# Fitting a minibinder to the edge of SUMO

A phenylalanine sits on an exposed strand of the small ubiquitin-related modifier (SUMO), beside a helix that carries lysine and arginine. This patch is the site for a 90-residue minibinder. All structures and binding outcomes here are computed predictions, and none comes from an assay.

Target sequence: MADEKPKEGVKTENNDHINLKVAGQEGSVVQFKIKSHTPLSKLLKAYCERQGMSMKQIRFQFDGQPINETDTPAQLEMEAEDTIGVFQQQTGGVY

Starting binder: SMREEMFRRKAYRALENLGVVIDVDEIDLVDKIIDIIVREYMKYVDRYGKRRALEIAYRRVKEYLEKLEDKEIREKYLKIAKALYKRLLQ

The two are predicted to dock like this:
């Protein structure tokens, strides 16, 4: 019962962290844990580095909208287990 | 080198395939672990072969992690490093 009292410290539920997935077109999924107020660009840059990709070769979307460099999970109202989509830049495609 | 970068990509993919959730605030530590693995593997693989080179790389990672003062981080990444090593042996 005493453990219930620190409830308004309920930040402890996430400590501002949420788990997000980044889904590549090849079906791979990479999971990240990120604080809600950390710019998503930090996560996306880490994803690109690990995949051997350039940020200029691909774009990221959430809810069908491009993710901007300064967007945070809080600003986009992301929730745990939400998925970021990875897509090729149109100019990098075969046309 | 091309061989080094190909192995680096393999190591990161092995980490992904373990289903490890990567804390964005710990990315530098993850990258350091991978750097150690890649450097040690490349240093020894031509002389001793894949299995021995991976054993050496794993030991170097453990030595690095055991010096970390944050117990929770140290224990977390010792488990991840062991799983990653086993995955790379496959």
């Amino acid at each position: 019962m005493a453990d219930e009292k620190p409830k308004e410290g309920v930040k402890t539920e996430n400590n501002d962290h949420i788990n997000l997935k980044v889904a590549g077109q090849e079906g791979s999924v990479v999971q990240f844990k990120i604080k809600s107020h950390t710019p998503l660009s930090k996560l996306l840059k880490a994803y690109c580095e690990r995949q051997g990709m350039s940020m200029k070769q691909i774009r990221f979307q959430f809810d069908g909208q491009p993710i901007n460099e300064t967007d945070t999970p809080a600003q986009l109202e992301m929730e745990a287990e939400d998925t970021i989509g990875v897509f090729q830049q149109q100019t990098g495609g075969v046309y | 080198s091309m061989r080094e970068e190909m192995f680096r990509r393999k190591a990161y993919r092995a980490l992904e395939n373990l289903g490890v959730v990567i804390d964005v605030d710990e990315i530098d530590l993850v990258d350091k672990i991978i750097d150690i693995i890649v450097r040690e593997y490349m240093k020894y693989v031509d002389r001793y072969g894949k299995r021995r080179a991976l054993e050496i790389a794993y030991r170097r990672v453990k030595e690095y992690l055991e010096k970390l003062e944050d117990k929770e981080i140290r224990e977390k990444y010792l488990k991840i490093a062991k799983a990653l090593y086993k995955r790379l042996l496959q």

Each variant is built on the best design so far, called the template, and compared with it. Mutations are always in the binder.

## V24P

V24, in the binder's second helix, rests against target F32, I34, K42 and L43, and its backbone hydrogen-bonds to that of K33. When V24P is introduced, predicted binding is greatly weakened, and no reliable pose emerges. Proline lacks an amide hydrogen and restricts the backbone, so it probably disrupts the pairing with the target strand.

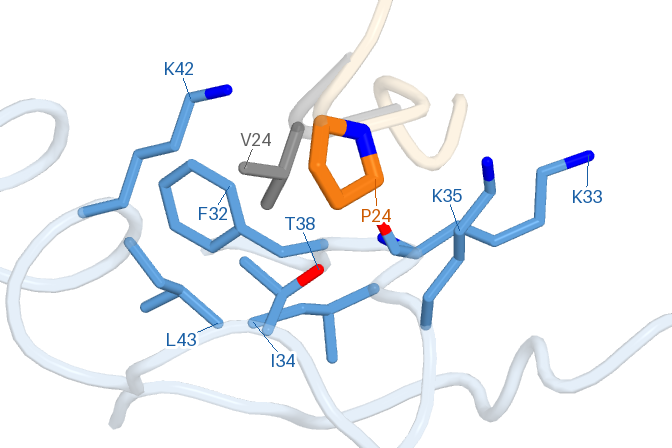
V24P overlaid on the template's pose near target F32, K33 and I34, with the old side chain gray, the new one orange and target residues blue. Each close-up shows one of several predicted models, with close polar atoms joined by dashes; the description keeps to bonds found in a majority of the models.

## E16Y

E16, in the first helix, touches target V30 and hydrogen-bonds to Q51. As a variant of the template, E16Y is predicted to be a weaker binder. Its placement is uncertain, though the added bulk or the lost negative charge may be responsible.

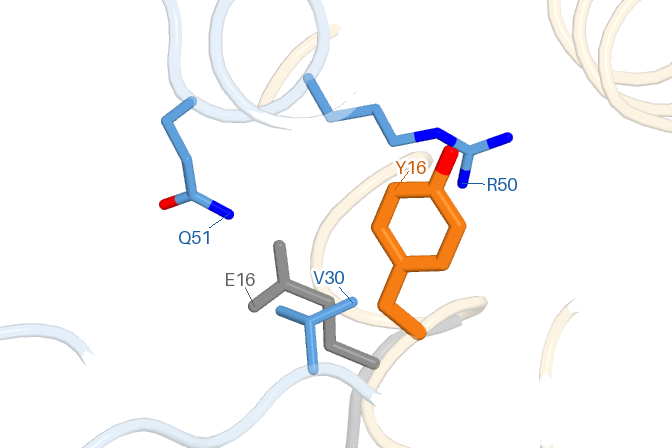
E16Y overlaid on the template's pose, with target V30, R50 and Q51.

## R9K, E16S and D23S

Binder R9 grazes target Q51 and G52, E16 meets V30 and Q51, and loop residue D23 forms a salt bridge with K33. Together, R9K, E16S and D23S merit a look because they severely impair modelled binding. The complex has no dependable pose. Removing two acids near a basic surface is a plausible cause, but no single mutation can be blamed.

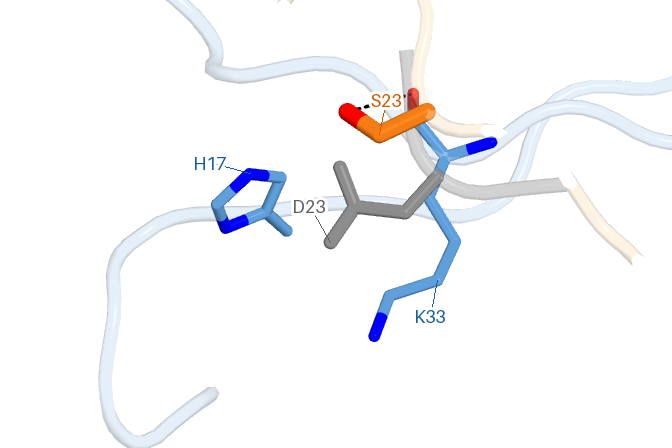
D23S with target H17 and K33.

## D31P

D31, in the second helix, forms a salt bridge with target R50 but also lies near the like-charged E49. The binder is changed by D31P, with essentially no net effect on predicted binding, and the template stays.

Proline makes no lasting target contact. Binder D25 gains hydrogen bonds to target K35 and T38, while binder I27 leaves target A46. The gains and losses may roughly cancel.

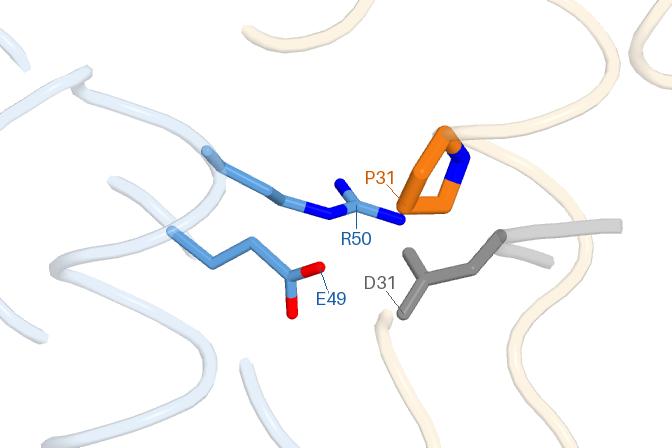
D31P with target E49 and R50.

## E16R

E16R reverses the charge of the residue that meets target V30 and Q51. Swapped into the template, it impairs predicted binding. Arginine only brushes target S28, V29, V30 and Q51, and binder D31 loses its salt bridge to target R50. A positive charge may be poorly suited to the neighborhood of that arginine.

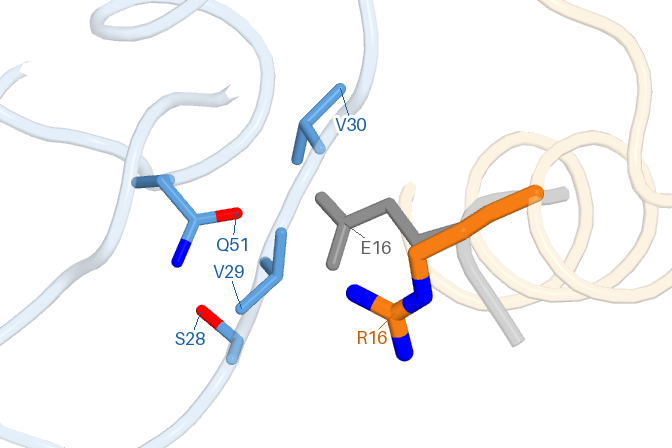
E16R with target S28, V29, V30 and Q51.

## V21L

Loop residue V21 lies across target Q31, F32 and K33. When V21L is introduced, computed binding is weakened. Leucine touches the same residues, but binder I22 loses its backbone hydrogen bond to target Q31. Binder E16 also leaves target V30, and D25 loses its salt bridge to target K42. The longer side chain seems to nudge the loop out of alignment.

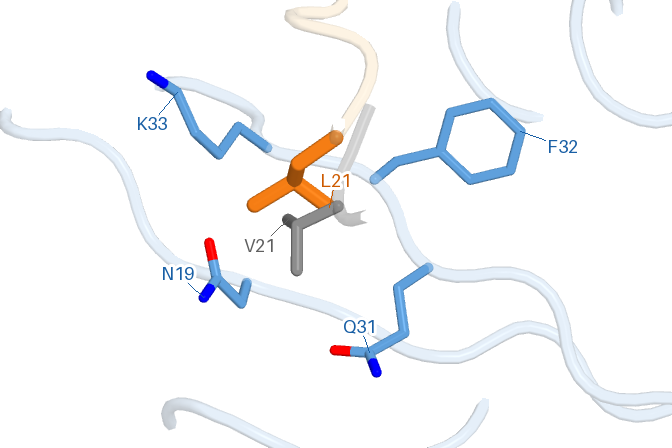
V21L with target N19, Q31, F32 and K33.

## V24E

V24E puts an acid in place of the valine that sits against target F32, I34, K42 and L43. This variant is predicted to be a stronger binder, and it becomes the template.

Glutamate keeps the backbone bond to target K33, lies along I34, K35 and T38, and hydrogen-bonds to T38 and the K35 backbone. Binder I27 now meets target F32. The likely gain is that glutamate reaches polar partners that valine cannot bond with, while I27 takes over the contact with the ring.

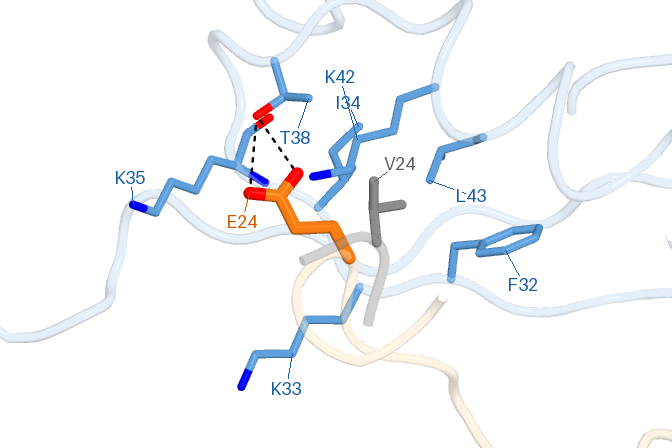
V24E with target F32, K33, I34, K35, T38 and K42.

## R13G, V21F and I22M

Binder R13 skims target S28, V21 covers Q31 through K33, and I22 touches F32 while pairing its backbone with Q31 and K33. The combination of R13G, V21F and I22M is instructive because it lowers predicted binding.

Methionine keeps the pairing and extends to target L43, A46, Y47 and R50, but binder F21 and I27 are both out of contact with target F32. G13 has no stable partner and may loosen its helix. Whichever mutation is responsible, the extra reach does not make a better design.

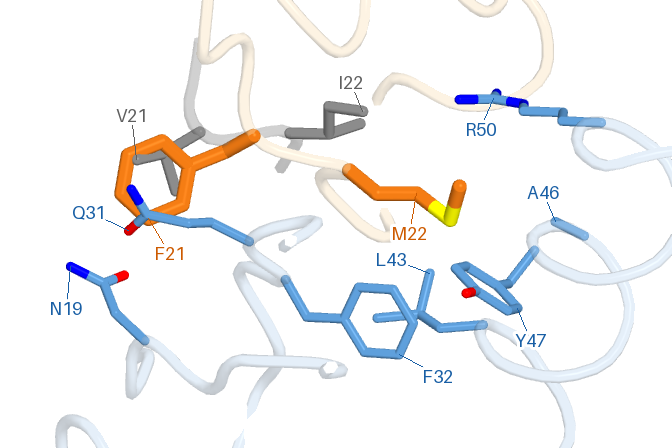
I22M and V21F with target N19, Q31, F32, L43, A46, Y47 and R50.

## Y12D, R13Y and D23V

Binder Y12 leans on target R50, R13 lightly touches S28, and D23 rests on K33. The binder is changed by Y12D, R13Y and D23V, and what follows is weaker predicted binding.

D12 stays against target R50 and adds a salt bridge, Y13 finds no consistent partner, and V23 still touches target K33. The new salt bridge may not repay the loss of the aromatic ring, although the three effects are entangled.

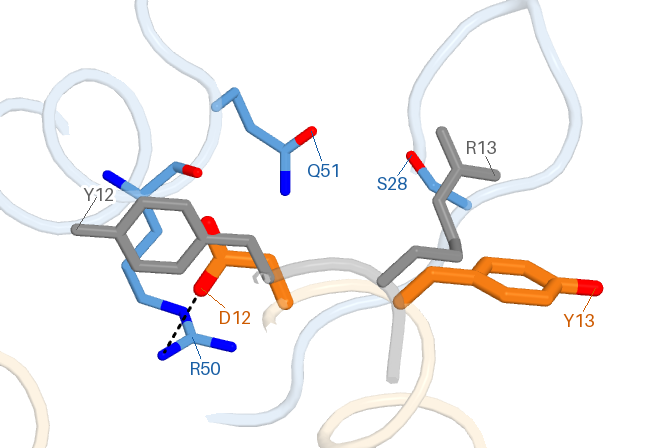
Y12D and R13Y with target S28, R50 and Q51.

## E16D, D25E and K82E

Binder E16 contacts target V30 and Q51, D25 now only grazes K42, and K82, in the fourth helix, has no regular target contact. Swapped into the template, E16D, D25E and K82E boost predicted binding, and all three are carried forward.

D16 still touches target V30 and trades the Q51 hydrogen bond for a salt bridge with R50. Neither E25 nor E82 holds on to the target. The salt bridge is the most visible explanation, but a more negative binder may also suit this basic site, so the credit belongs to the set.

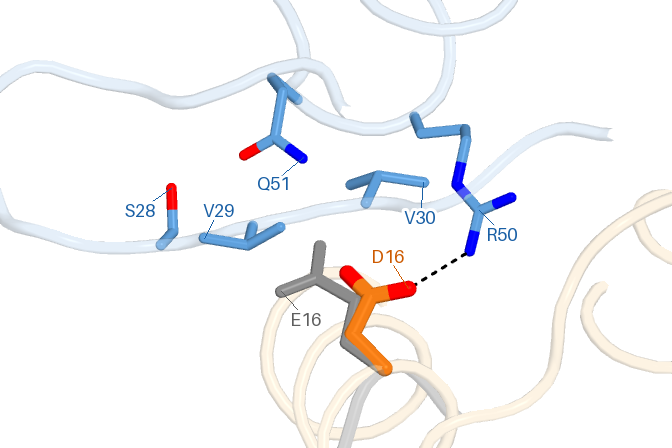
E16D with target V30, R50 and Q51.

## L15F

L15, in the first helix, makes only glancing contact with target R50. When L15F is introduced, predicted binding improves, and this variant becomes the template. Phenylalanine touches R50 just as lightly, and binder D31 no longer sits close to target E49. Reduced repulsion could help, but the contacts do not clearly explain the gain.

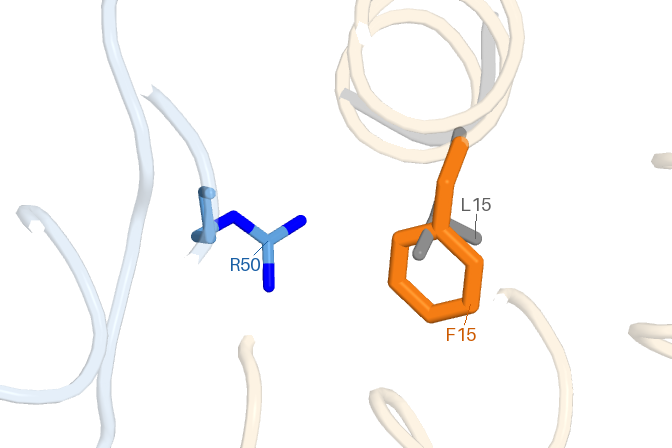
L15F with target R50.

## D16A, I22E and I34L

Binder D16 bridges to target R50, I22 lies on target F32, and the binder's own I34 has no persistent target contact. With D16A, I22E and I34L, the variant is expected to bind more weakly.

A16 keeps only the contact with target V30. E22 preserves its strand contacts and takes over the bridge to R50, which binder L34 also touches. Binder E24, however, loses its salt bridge to target K42. Relocating the acid may shift the interface at that bridge's expense.

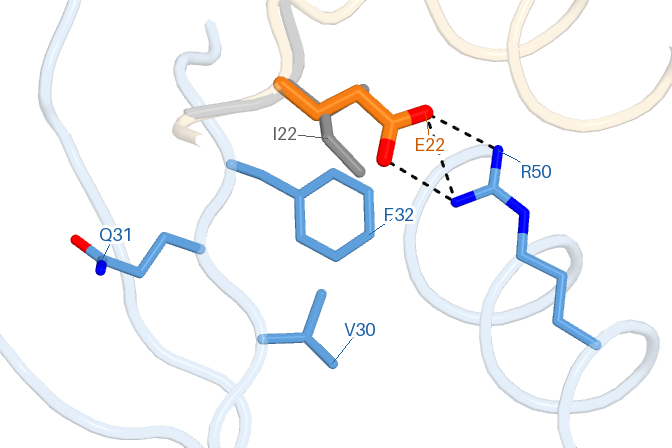
I22E with target V30, Q31, F32 and R50.

## D23V

In this template, D23 rests on target K33 and forms a salt bridge with it. D23V alone is informative because it hardly moves predicted binding, and it is not kept. Valine retains the K33 contact, and binder E25 gains a hydrogen bond to target H17. The salt bridge looks dispensable, which suggests that Y12D or R13Y caused the earlier loss, although that template was different.

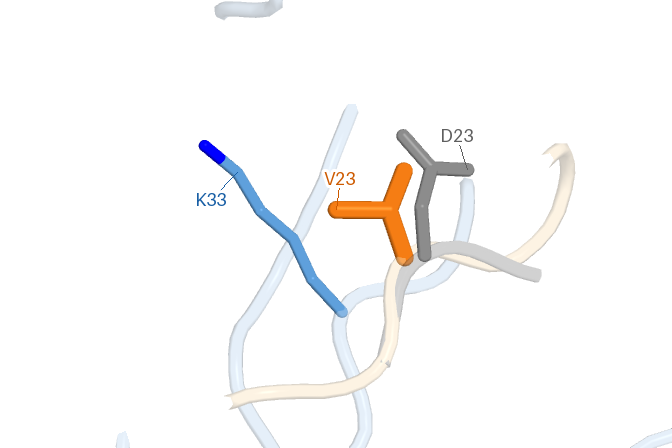
D23V with target K33.

## Y12I

Y12 lies against target R50. The binder is changed by Y12I, and the predicted result is impaired binding. Isoleucine still touches R50, and binder D31 gains a salt bridge to it, but binder E24 no longer rests on target K42. A flat ring probably suits arginine's flat, charged tip better than a branched aliphatic group does.

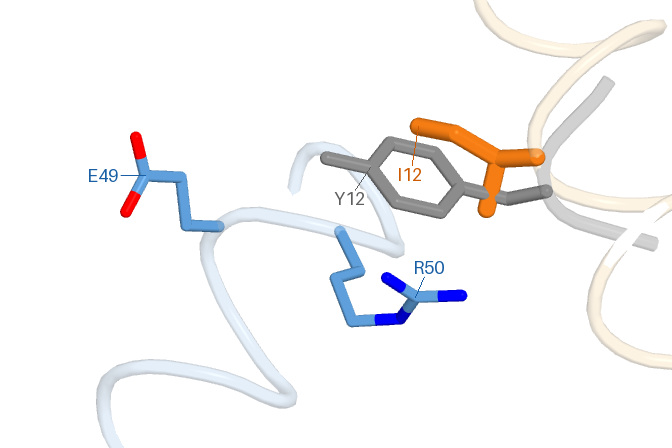
Y12I with target E49 and R50.

## D16H, E24D and V30F

Binder D16 bridges to target R50, which the binder's own V30 just brushes, and E24 bonds to target K33, K35, T38 and K42. Swapped in together, D16H, E24D and V30F sharply reduce predicted binding, leaving no trustworthy pose. Histidine removes an acid, aspartate may be too short for glutamate's partners, and phenylalanine adds bulk. Any of these could contribute.

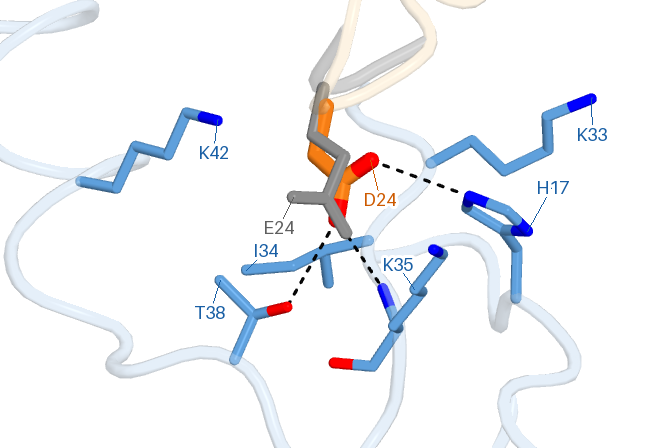
E24D with target K33, I34, K35, T38 and K42.

## I22G

I22 covers target F32 and pairs its backbone with Q31 and K33. When I22G is introduced, modelled binding is drastically weakened, and the binder cannot be placed with confidence. Glycine could form the same backbone bonds in principle, so the likely costs are the lost hydrophobic contact and a floppier loop.

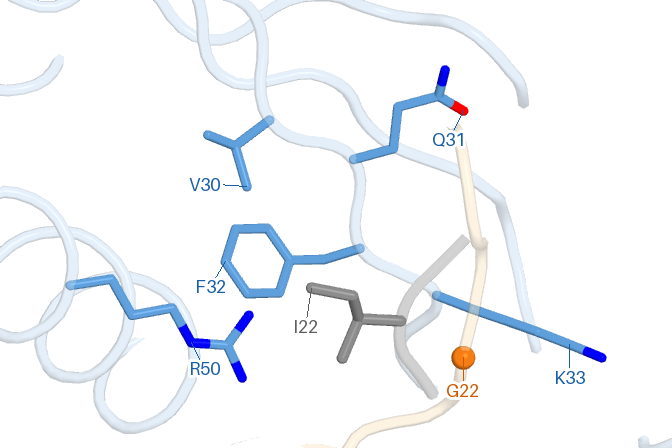
I22G with target Q31, F32 and K33.

## Y12Q

Y12Q replaces the ring beside target R50 with a flexible amide. This variant is predicted to be a much weaker binder. Glutamine touches R50 and hydrogen-bonds to its backbone, but binder E24 loses its salt bridge to target K42, and binder D31 again approaches target E49. The tyrosine may help set the orientation of the whole binder.

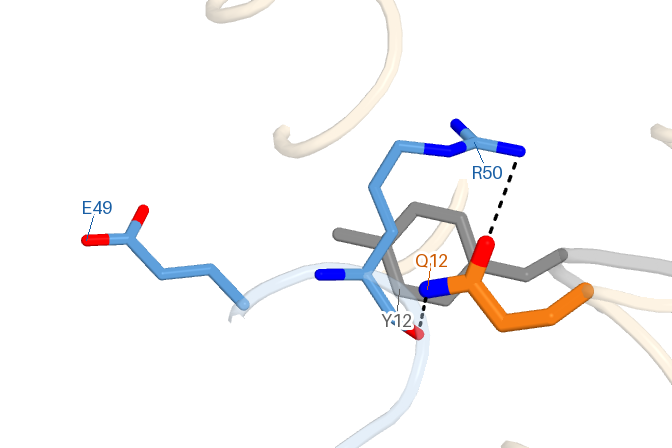
Y12Q with target E49 and R50.

## What SUMO wants from a binder

The best design carries L15F, E16D, V24E, D25E and K82E. It is predicted to bind far better than the starting binder, with a confidently modelled interface.

Final sequence: SMREEMFRRKAYRAFDNLGVVIDEEEIDLVDKIIDIIVREYMKYVDRYGKRRALEIAYRRVKEYLEKLEDKEIREKYLKIAEALYKRLLQ

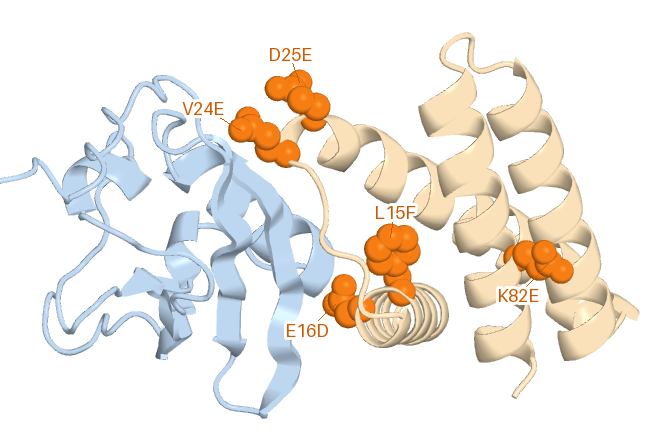
The final complex, with the target pale blue, the binder pale orange and side chains that differ from the start as orange spheres.

The predictions favor a binder that pairs its backbone with target Q31 and K33 through positions 22 and 24, and surrounds target F32 with the aliphatic side chains of V21, I22 and I27. At position 24 they favor glutamate, which reaches target T38, K42 and the K35 backbone.

Around target R50, the preference is for tyrosine at binder position 12, phenylalanine at 15 and an acid at 16, although aspartate's advantage there appears only alongside other mutations. The salt bridges from binder positions 23 and 31 seem optional.

The predictions argue against proline at 24, glycine at 22, leucine at 21, tyrosine or arginine at 16, and giving up the ring at 12. A new contact is best judged by what happens to the rest of the interface, since several variants gain one and are still predicted to bind more weakly.